Client: A loop of my target, a Bacillota [ribosomal protein bS18]-alanine N-acetyltransferase, presents a tryptophan at the binding site. How does my 69-residue minibinder meet it?

Target: MKRGRLMADIIIAPMTSGQVEAVAAIEKECFSTPWSNKAFSDAVESELYAYITAIAGEDGTVAGYAGMQVVLDEAEITNIAVAAPYRKRGIAVKLLEGLEMICRKKNVKYLHLEVRESNTAARSLYGKMGFEIDGIRKSFYQKPTENAVLMTKVL

Starting binder: MTKEERELAKEVTREQVKGKKKNDSSVLSPRIFKRYMKGLLEEIGKPDIIKEFLEIVDDIIDKELFGLN

In silico complex, binder last:
Amino acid sequence: MKRGRLMADIIIAPMTSGQVEAVAAIEKECFSTPWSNKAFSDAVESELYAYITAIAGEDGTVAGYAGMQVVLDEAEITNIAVAAPYRKRGIAVKLLEGLEMICRKKNVKYLHLEVRESNTAARSLYGKMGFEIDGIRKSFYQKPTENAVLMTKVL
Amino acid sequence: MTKEERELAKEVTREQVKGKKKNDSSVLSPRIFKRYMKGLLEEIGKPDIIKEFLEIVDDIIDKELFGLN
Repeated sequence: MKRGRLMADIIIAPMTSGQVEAVAAIEKECFSTPWSNKAFSDAVESELYAYITAIAGEDGTVAGYAGMQVVLDEAEITNIAVAAPYRKRGIAVKLLEGLEMICRKKNVKYLHLEVRESNTAARSLYGKMGFEIDGIRKSFYQKPTENAVLMTKVL
Repeated sequence: MTKEERELAKEVTREQVKGKKKNDSSVLSPRIFKRYMKGLLEEIGKPDIIKEFLEIVDDIIDKELFGLN
């Protein structure tokens, strides 16, 4: 069966409490210091956060997720990840576009993110999407210790 | 800025650092926290102290969150 069919059926939607287990599993695979199930559950219930999922196929498989904190006219992406089988198919772009759509509806002017200094692929992608570097935060990441590049998209 | 306001800036920032070490979704990222505090200071009629307040926030975050052991 063709991978393209699964990609063609990707739907971006708000994260639900029922999806937290699947999201947390992806988080554990993607990050050295992952959020817990409780952290995601609390975020889904909180007006501080906006979380979305990428849903693959008719069975509702969570292929990826992204979320941000929103305060007044600023937002910062807190998590974004795509499950290993679904990578390199444009899903991260769809998730970022989904977050940006929410930002525009909420009149957010500045969308921020942090990325490992060594993550040249993500930095390149964010640059192509209109994010610009606006600083470096030393020792932001752990396991291993690494600087973060701070990036902002003006909306 | 008063001594009391300076100590408040330190206190609220240290609570954020403590929560961040727990990897807790109840705490704000540094830039979002600063925007939140700026908004509050504007709301309570104290825009004049924002610059110094946020400098204290930055100092605590740099030293205690990113230099902690």

Consultant: Binder S25 lies against that tryptophan, target W35. Further along, the binder's second helix crosses the target's strands, and its tail lies by the loop around target F140. Every structure and outcome here is a model's prediction, and real binding may differ.

Client: What does R35L do? Binder R35 rests against target L72 and E74 and forms a salt bridge with D73.

Consultant: Predicted binding is greatly reduced, and the model cannot place the binder reliably. Leucine cannot pair with a carboxylate, so losing the bridge is a plausible cause.

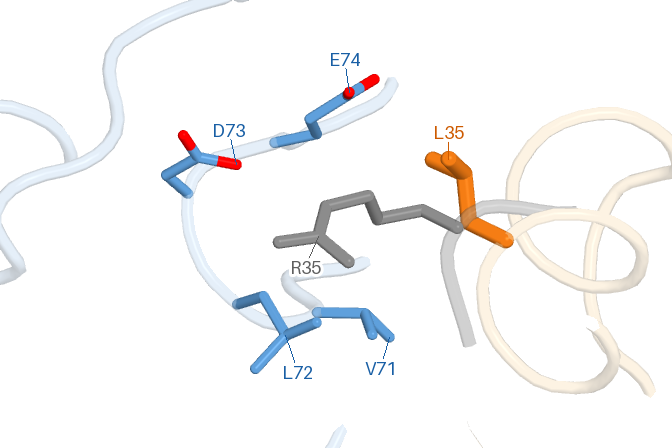
Binder mutation R35L near target L72, D73 and E74, with the old side chain gray, the new one orange and target residues blue. Dashes in these pictures mark polar contacts in a single prediction; the description keeps to bonds found in a majority of the models.

Client: And L28E/R31K? Binder L28 touches target L48. Binder R31 bridges to target E76, E114 and D134, contacts H112 and L150, and hydrogen-bonds to H112 and the L113 backbone.

Consultant: This variant scores far below the start, with no dependable binding position. Lysine keeps the charge but lacks arginine's broad hydrogen-bonding group, while glutamate puts a charge beside a target leucine. Either could be responsible.

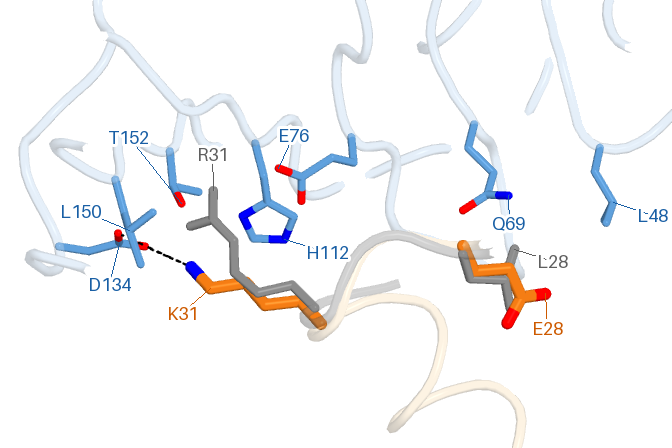
L28E/R31K with target L48, E76, H112 and D134.

Client: What about S25Y/R35H? Binder S25 sits against target W35, A39 and Y49, hydrogen-bonding to the latter two, and binder R35 pairs with target D73.

Consultant: It underperforms badly in silico, and the docking is too uncertain to read contacts. Tyrosine may crowd the serine's space, and a mostly neutral histidine may replace arginine poorly.

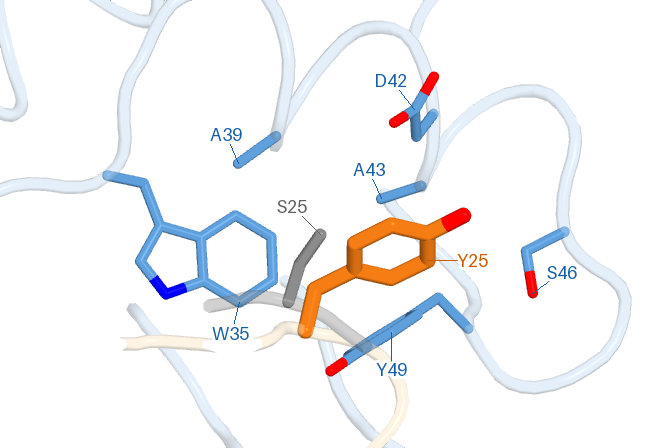
S25Y with target W35, A39, D42 and Y49.

Client: How does I32L/Y36V fare? Binder I32 nestles among target Q69, V71, E74, A75 and E76, and binder Y36 leans on V71.

Consultant: Predicted binding is essentially unchanged, so the start remains the running best. Leucine keeps the same neighbors, while valine only grazes target V71. Binder N23 loses its hydrogen bonds to the target's T33 and P34 backbone. The aromatic ring seems dispensable, unless leucine compensates for it.

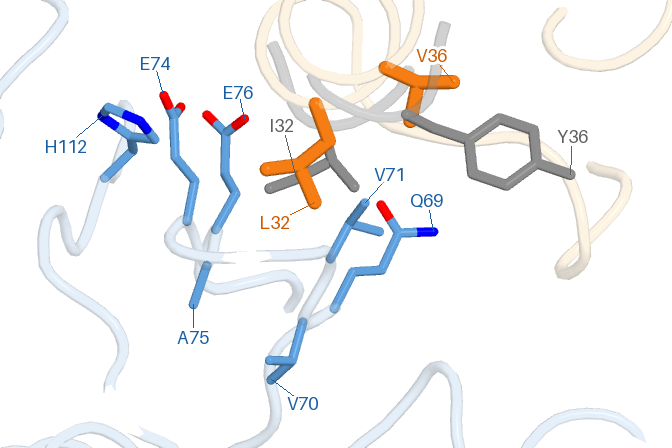
I32L/Y36V with target Q69, V71, E74, A75 and E76.

Client: Suppose the mutations are R35L/G39D. Binder R35 has its bridge to target D73, and binder G39 just brushes target L72.

Consultant: The pair is predicted to be harmful. The aspartate reaches target L72, but the leucine keeps only E74, and binder R31 loses its links to target E76 and L113. The drop is smaller than with R35L alone, although the bridge to D73 is still missing.

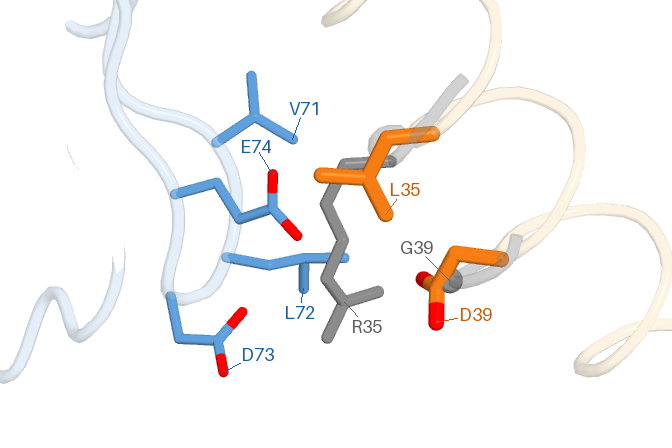
R35L/G39D with target V71, L72, D73 and E74.

Client: And R35H/F66L? Besides the arginine at target D73, that replaces binder F66, which lies against target R137 and F140.

Consultant: It scores below the start. Histidine touches target V71, L72 and E74 and hydrogen-bonds to D73, and leucine keeps the phenylalanine's partners. However, salt bridges disappear from binder R31 to target E114 and from binder D62 to target R137. Weaker charge pairing may explain the result.

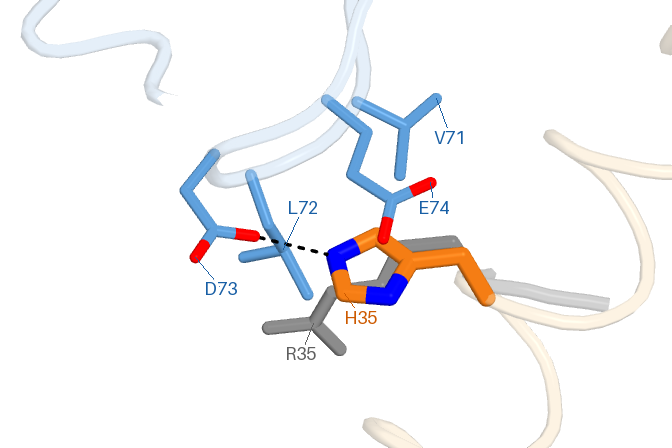
R35H with target V71, L72, D73 and E74.

Client: What happens with S25V/I32L? Binder S25 is by target W35, A39 and Y49, and binder I32 is on the strands around target V71.

Consultant: Predicted binding is improved, making this the running best. Valine gives up the hydrogen bond to target A39 but keeps the same neighbors and the backbone bond to Y49. Leucine holds the isoleucine's contacts, binder L28 gains target V71, and binder N23 again loses its hydrogen bonds. A small nonpolar group plausibly suits the aromatic surroundings of position 25, though neither mutation is tested alone.

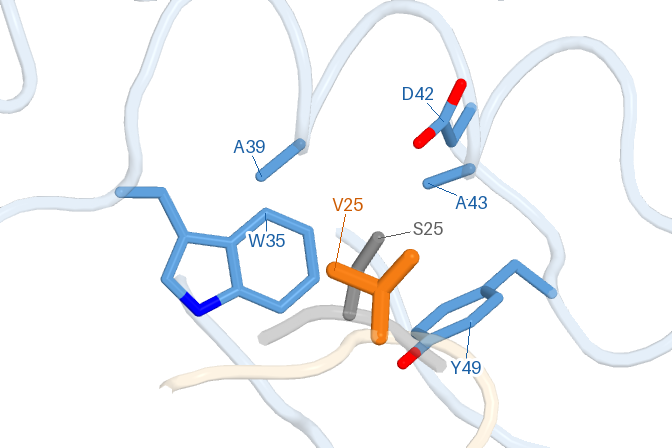
S25V with target W35, A39, D42 and Y49.

Client: From there, what of L32I/F66Y? Binder L32 contacts target Q69, V71 and E74 through E76, and binder F66 contacts target R137 and F140.

Consultant: By the model, this variant is far less likely to bind. Tyrosine keeps both partners, but isoleucine loses target E74 and E76. Binder L28 also leaves target V71, and binder R35 leaves L72. Branching near the backbone may seat the helix differently now, although isoleucine makes those contacts in the start.

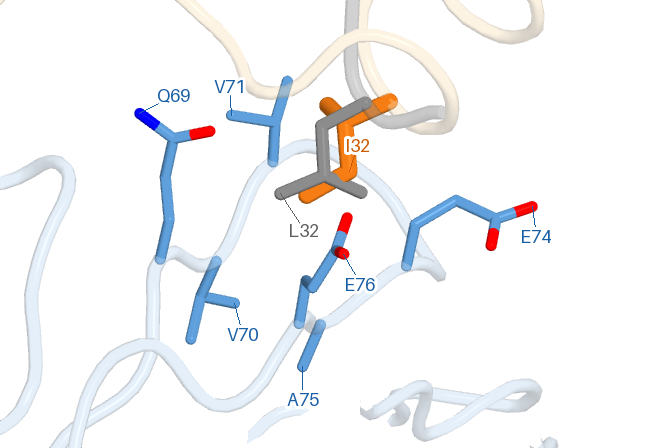
L32I with target Q69, V71, E74, A75 and E76.

Client: And F66Y alone, replacing the ring beside target R137 and F140?

Consultant: It is predicted to be harmless, without any gain, and is not kept. The contacts are the same, so the hydroxyl appears tolerated. That points to L32I, alone or in combination, as the cause of the previous drop.

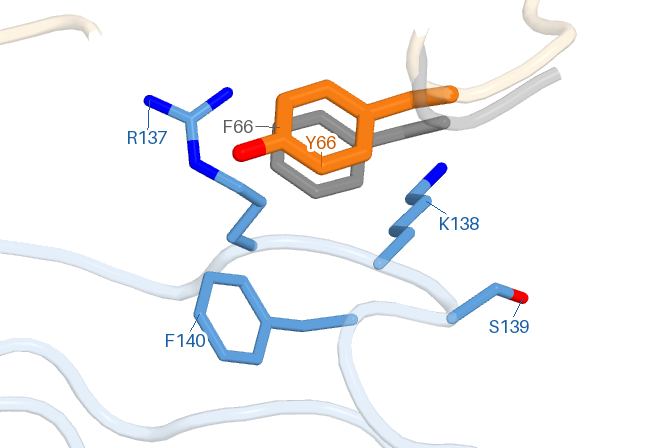
F66Y with target R137, K138, S139 and F140.

Client: How about S29H? Binder S29 hydrogen-bonds to target E76 and, through its backbone, to Q69.

Consultant: It scores about level with the running best, which stays. Histidine preserves both bonds, adds one to target E114 and lies against both glutamates. The extra contacts bring no predicted benefit, perhaps because taking polar groups out of water offsets them.

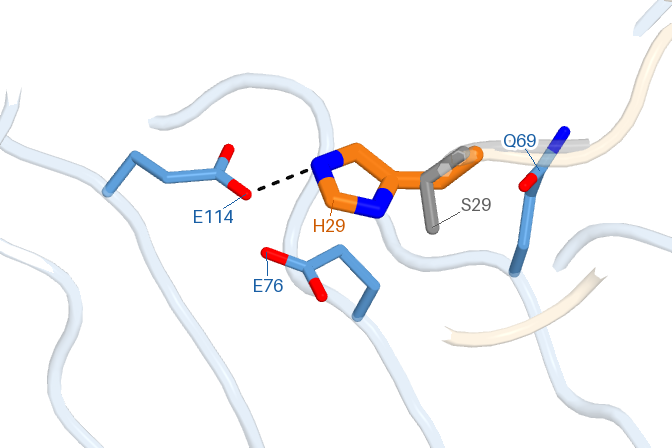
S29H with target Q69, E76 and E114.

Client: What does F66V do at the position facing target R137 and F140?

Consultant: It outperforms the running best in silico and takes its place. Valine touches target S139 instead. Binder S29 settles against target E76 and binder P30 against R137, yet binder R31 loses its bridge to E114 and nears the like-charged R137. A smaller residue may let the tail settle better, but these mixed changes don't clearly explain the gain.

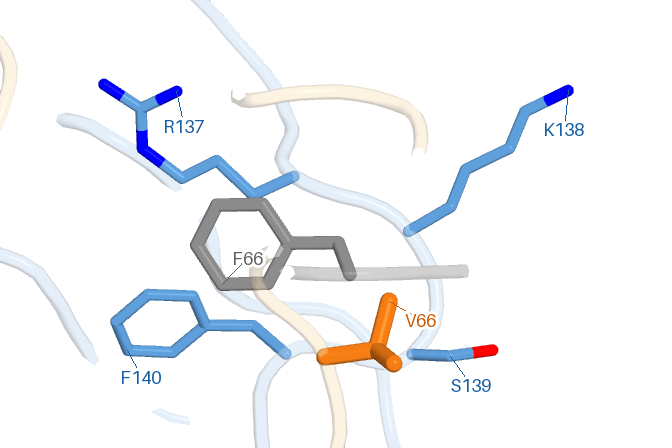
F66V with target R137, K138, S139 and F140.

Client: And N23Q/V27A? Binder N23 now only skims target P34, and binder V27 bonds to target Q69 through its backbone.

Consultant: The pair is predicted to be helpful and joins the running best. Glutamine hydrogen-bonds to the backbone of target T33, probably thanks to its longer reach. Alanine keeps the bond to Q69, which needs no particular side chain. Either mutation could supply the gain.

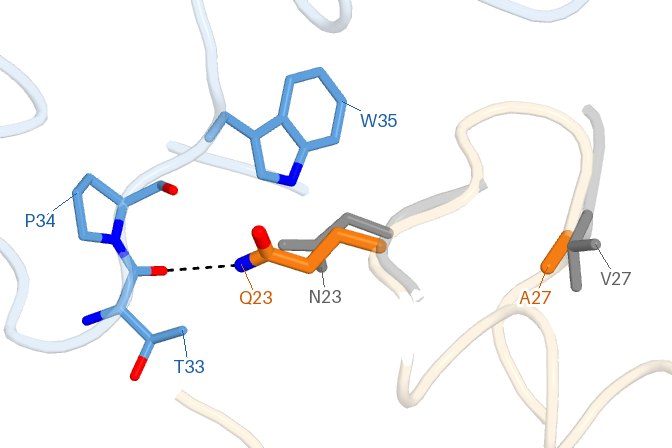
N23Q/V27A with target T33, P34 and W35.

Client: What about I61V? Binder I61, in the third helix, has only glancing contact with target R137.

Consultant: Predicted binding is about the same, and the mutation is not carried forward. Valine is equally marginal there, though binder Q23 gains contact with target W35. One methylene at the interface's edge seems to matter little.

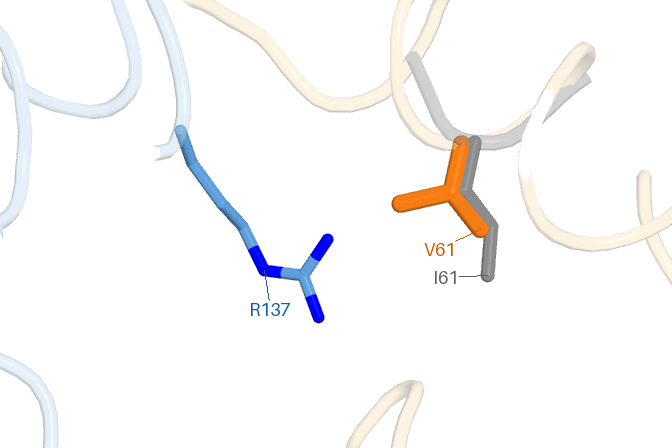
I61V with target R137.

Client: How does L32M/L68N do? Binder L32 occupies the patch around target Q69 and V71. Binder L68 rests on target F140 and makes backbone-to-backbone hydrogen bonds with F140 and Q142.

Consultant: It underperforms the running best in silico. Methionine loses target Q69, and asparagine gives up all the leucine's contacts, merely brushing target T33. Binder R35 gains a bridge to target E74, evidently without making up the difference. Releasing the tail is a likely cost, but methionine may contribute.

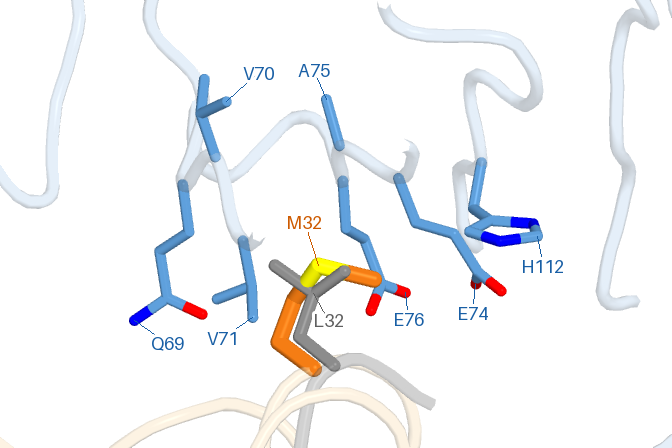
L32M with target Q69, V71, E74, A75 and E76.

Client: And A27G? Binder A27 engages target Q69 through its backbone only.

Consultant: Predicted binding is sharply reduced. That bond survives, but farther away binder L65 loses target F140 and binder V66 loses S139. Local contacts don't account for this. Glycine may make the loop too flexible, whereas valine and alanine both restrain it.

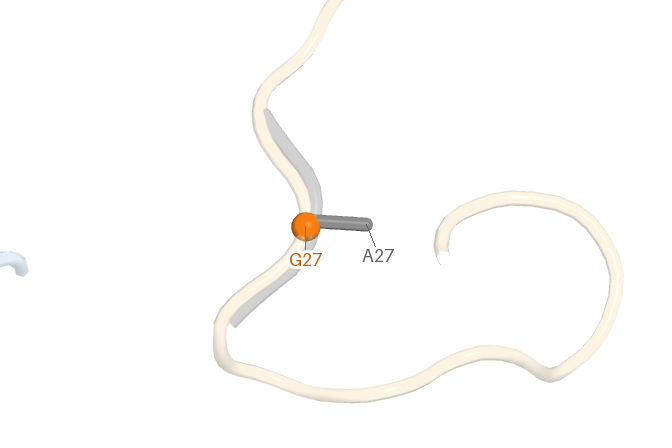
A27G, with no target residue near enough to be drawn.

Client: What of P30Q/L32T? Binder P30 touches target R137, and binder L32 lies across target V71, A75 and their neighbors.

Consultant: This scores far below the running best, and the model finds no trustworthy arrangement. Proline may help set the start of the second helix, and threonine is shorter and more polar than leucine. Their effects cannot be separated.

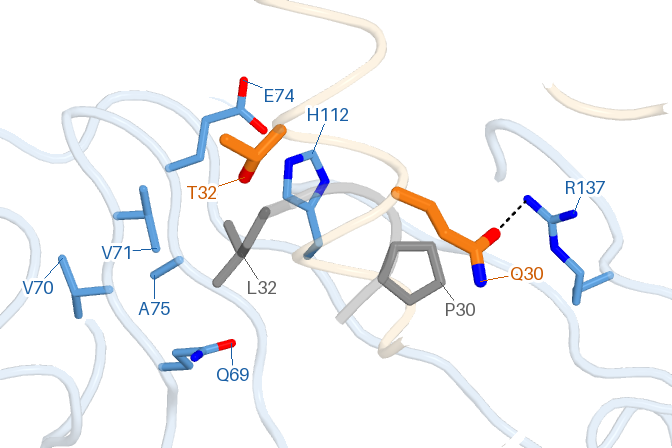
P30Q/L32T with target Q69, V71, A75 and R137.

Client: And L32V/R35Y? Binder L32 spans target Q69, V71 and E74 through E76, while binder R35 touches L72 and E74 and bridges to D73.

Consultant: The pair is predicted to be very harmful. Valine reaches only target V71 and A75, and tyrosine only E74. Binder S29 also loses its hydrogen bond to target E76. Reduced packing and the missing charge probably both count.

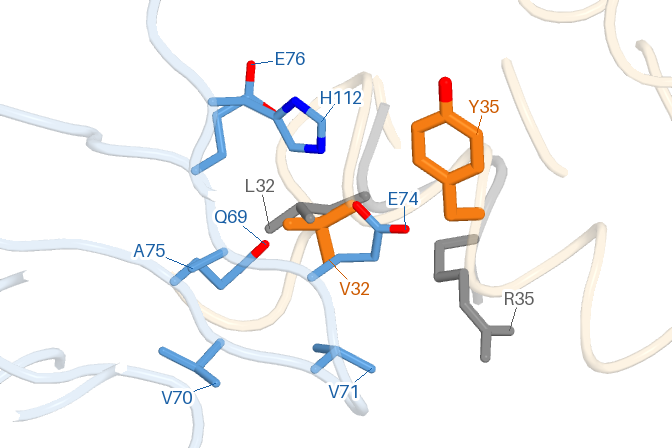
L32V/R35Y with target V71, E74, A75 and E76.

Client: Which design comes out on top?

Consultant: The one carrying N23Q/S25V/V27A/I32L/F66V. It scores far above the start, and the model is confident about its interface.

Final binder: MTKEERELAKEVTREQVKGKKKQDVSALSPRLFKRYMKGLLEEIGKPDIIKEFLEIVDDIIDKELVGLN

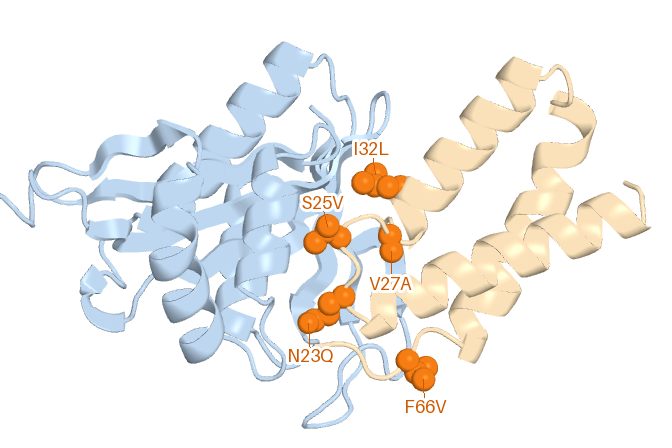
The final complex, with the target pale blue, the binder pale orange and side chains that differ from the start as orange spheres.

Client: So what does this target want from a binder?

Consultant: The predictions favor arginines facing its acidic strands and loop: binder R31 at target E76 and D134, and binder R35 at D73. Every variant replacing R35 scores lower, while the case for R31 rests on its contacts and a paired mutation. Between them, the model prefers leucine at binder position 32, covering target Q69, V71 and E74 through E76.

In the binder's loop, the favored design has V25 against target W35, A39 and Y49, Q23 reaching the T33 backbone, A27 and S29 bonding to Q69, and L28 on L48 and V71. Toward the tail, it keeps binder D62 paired with target R137, a compact valine at 66, and G67 and L68 hydrogen-bonded along the backbone of the F140 loop.

The predictions argue against glycine at binder position 27 and uncharged residues at 35. Less firmly, since they come with other mutations, they also disfavor a bulky ring at 25, an acid at 28, replacing P30 or L68, and beta-branched residues at 32.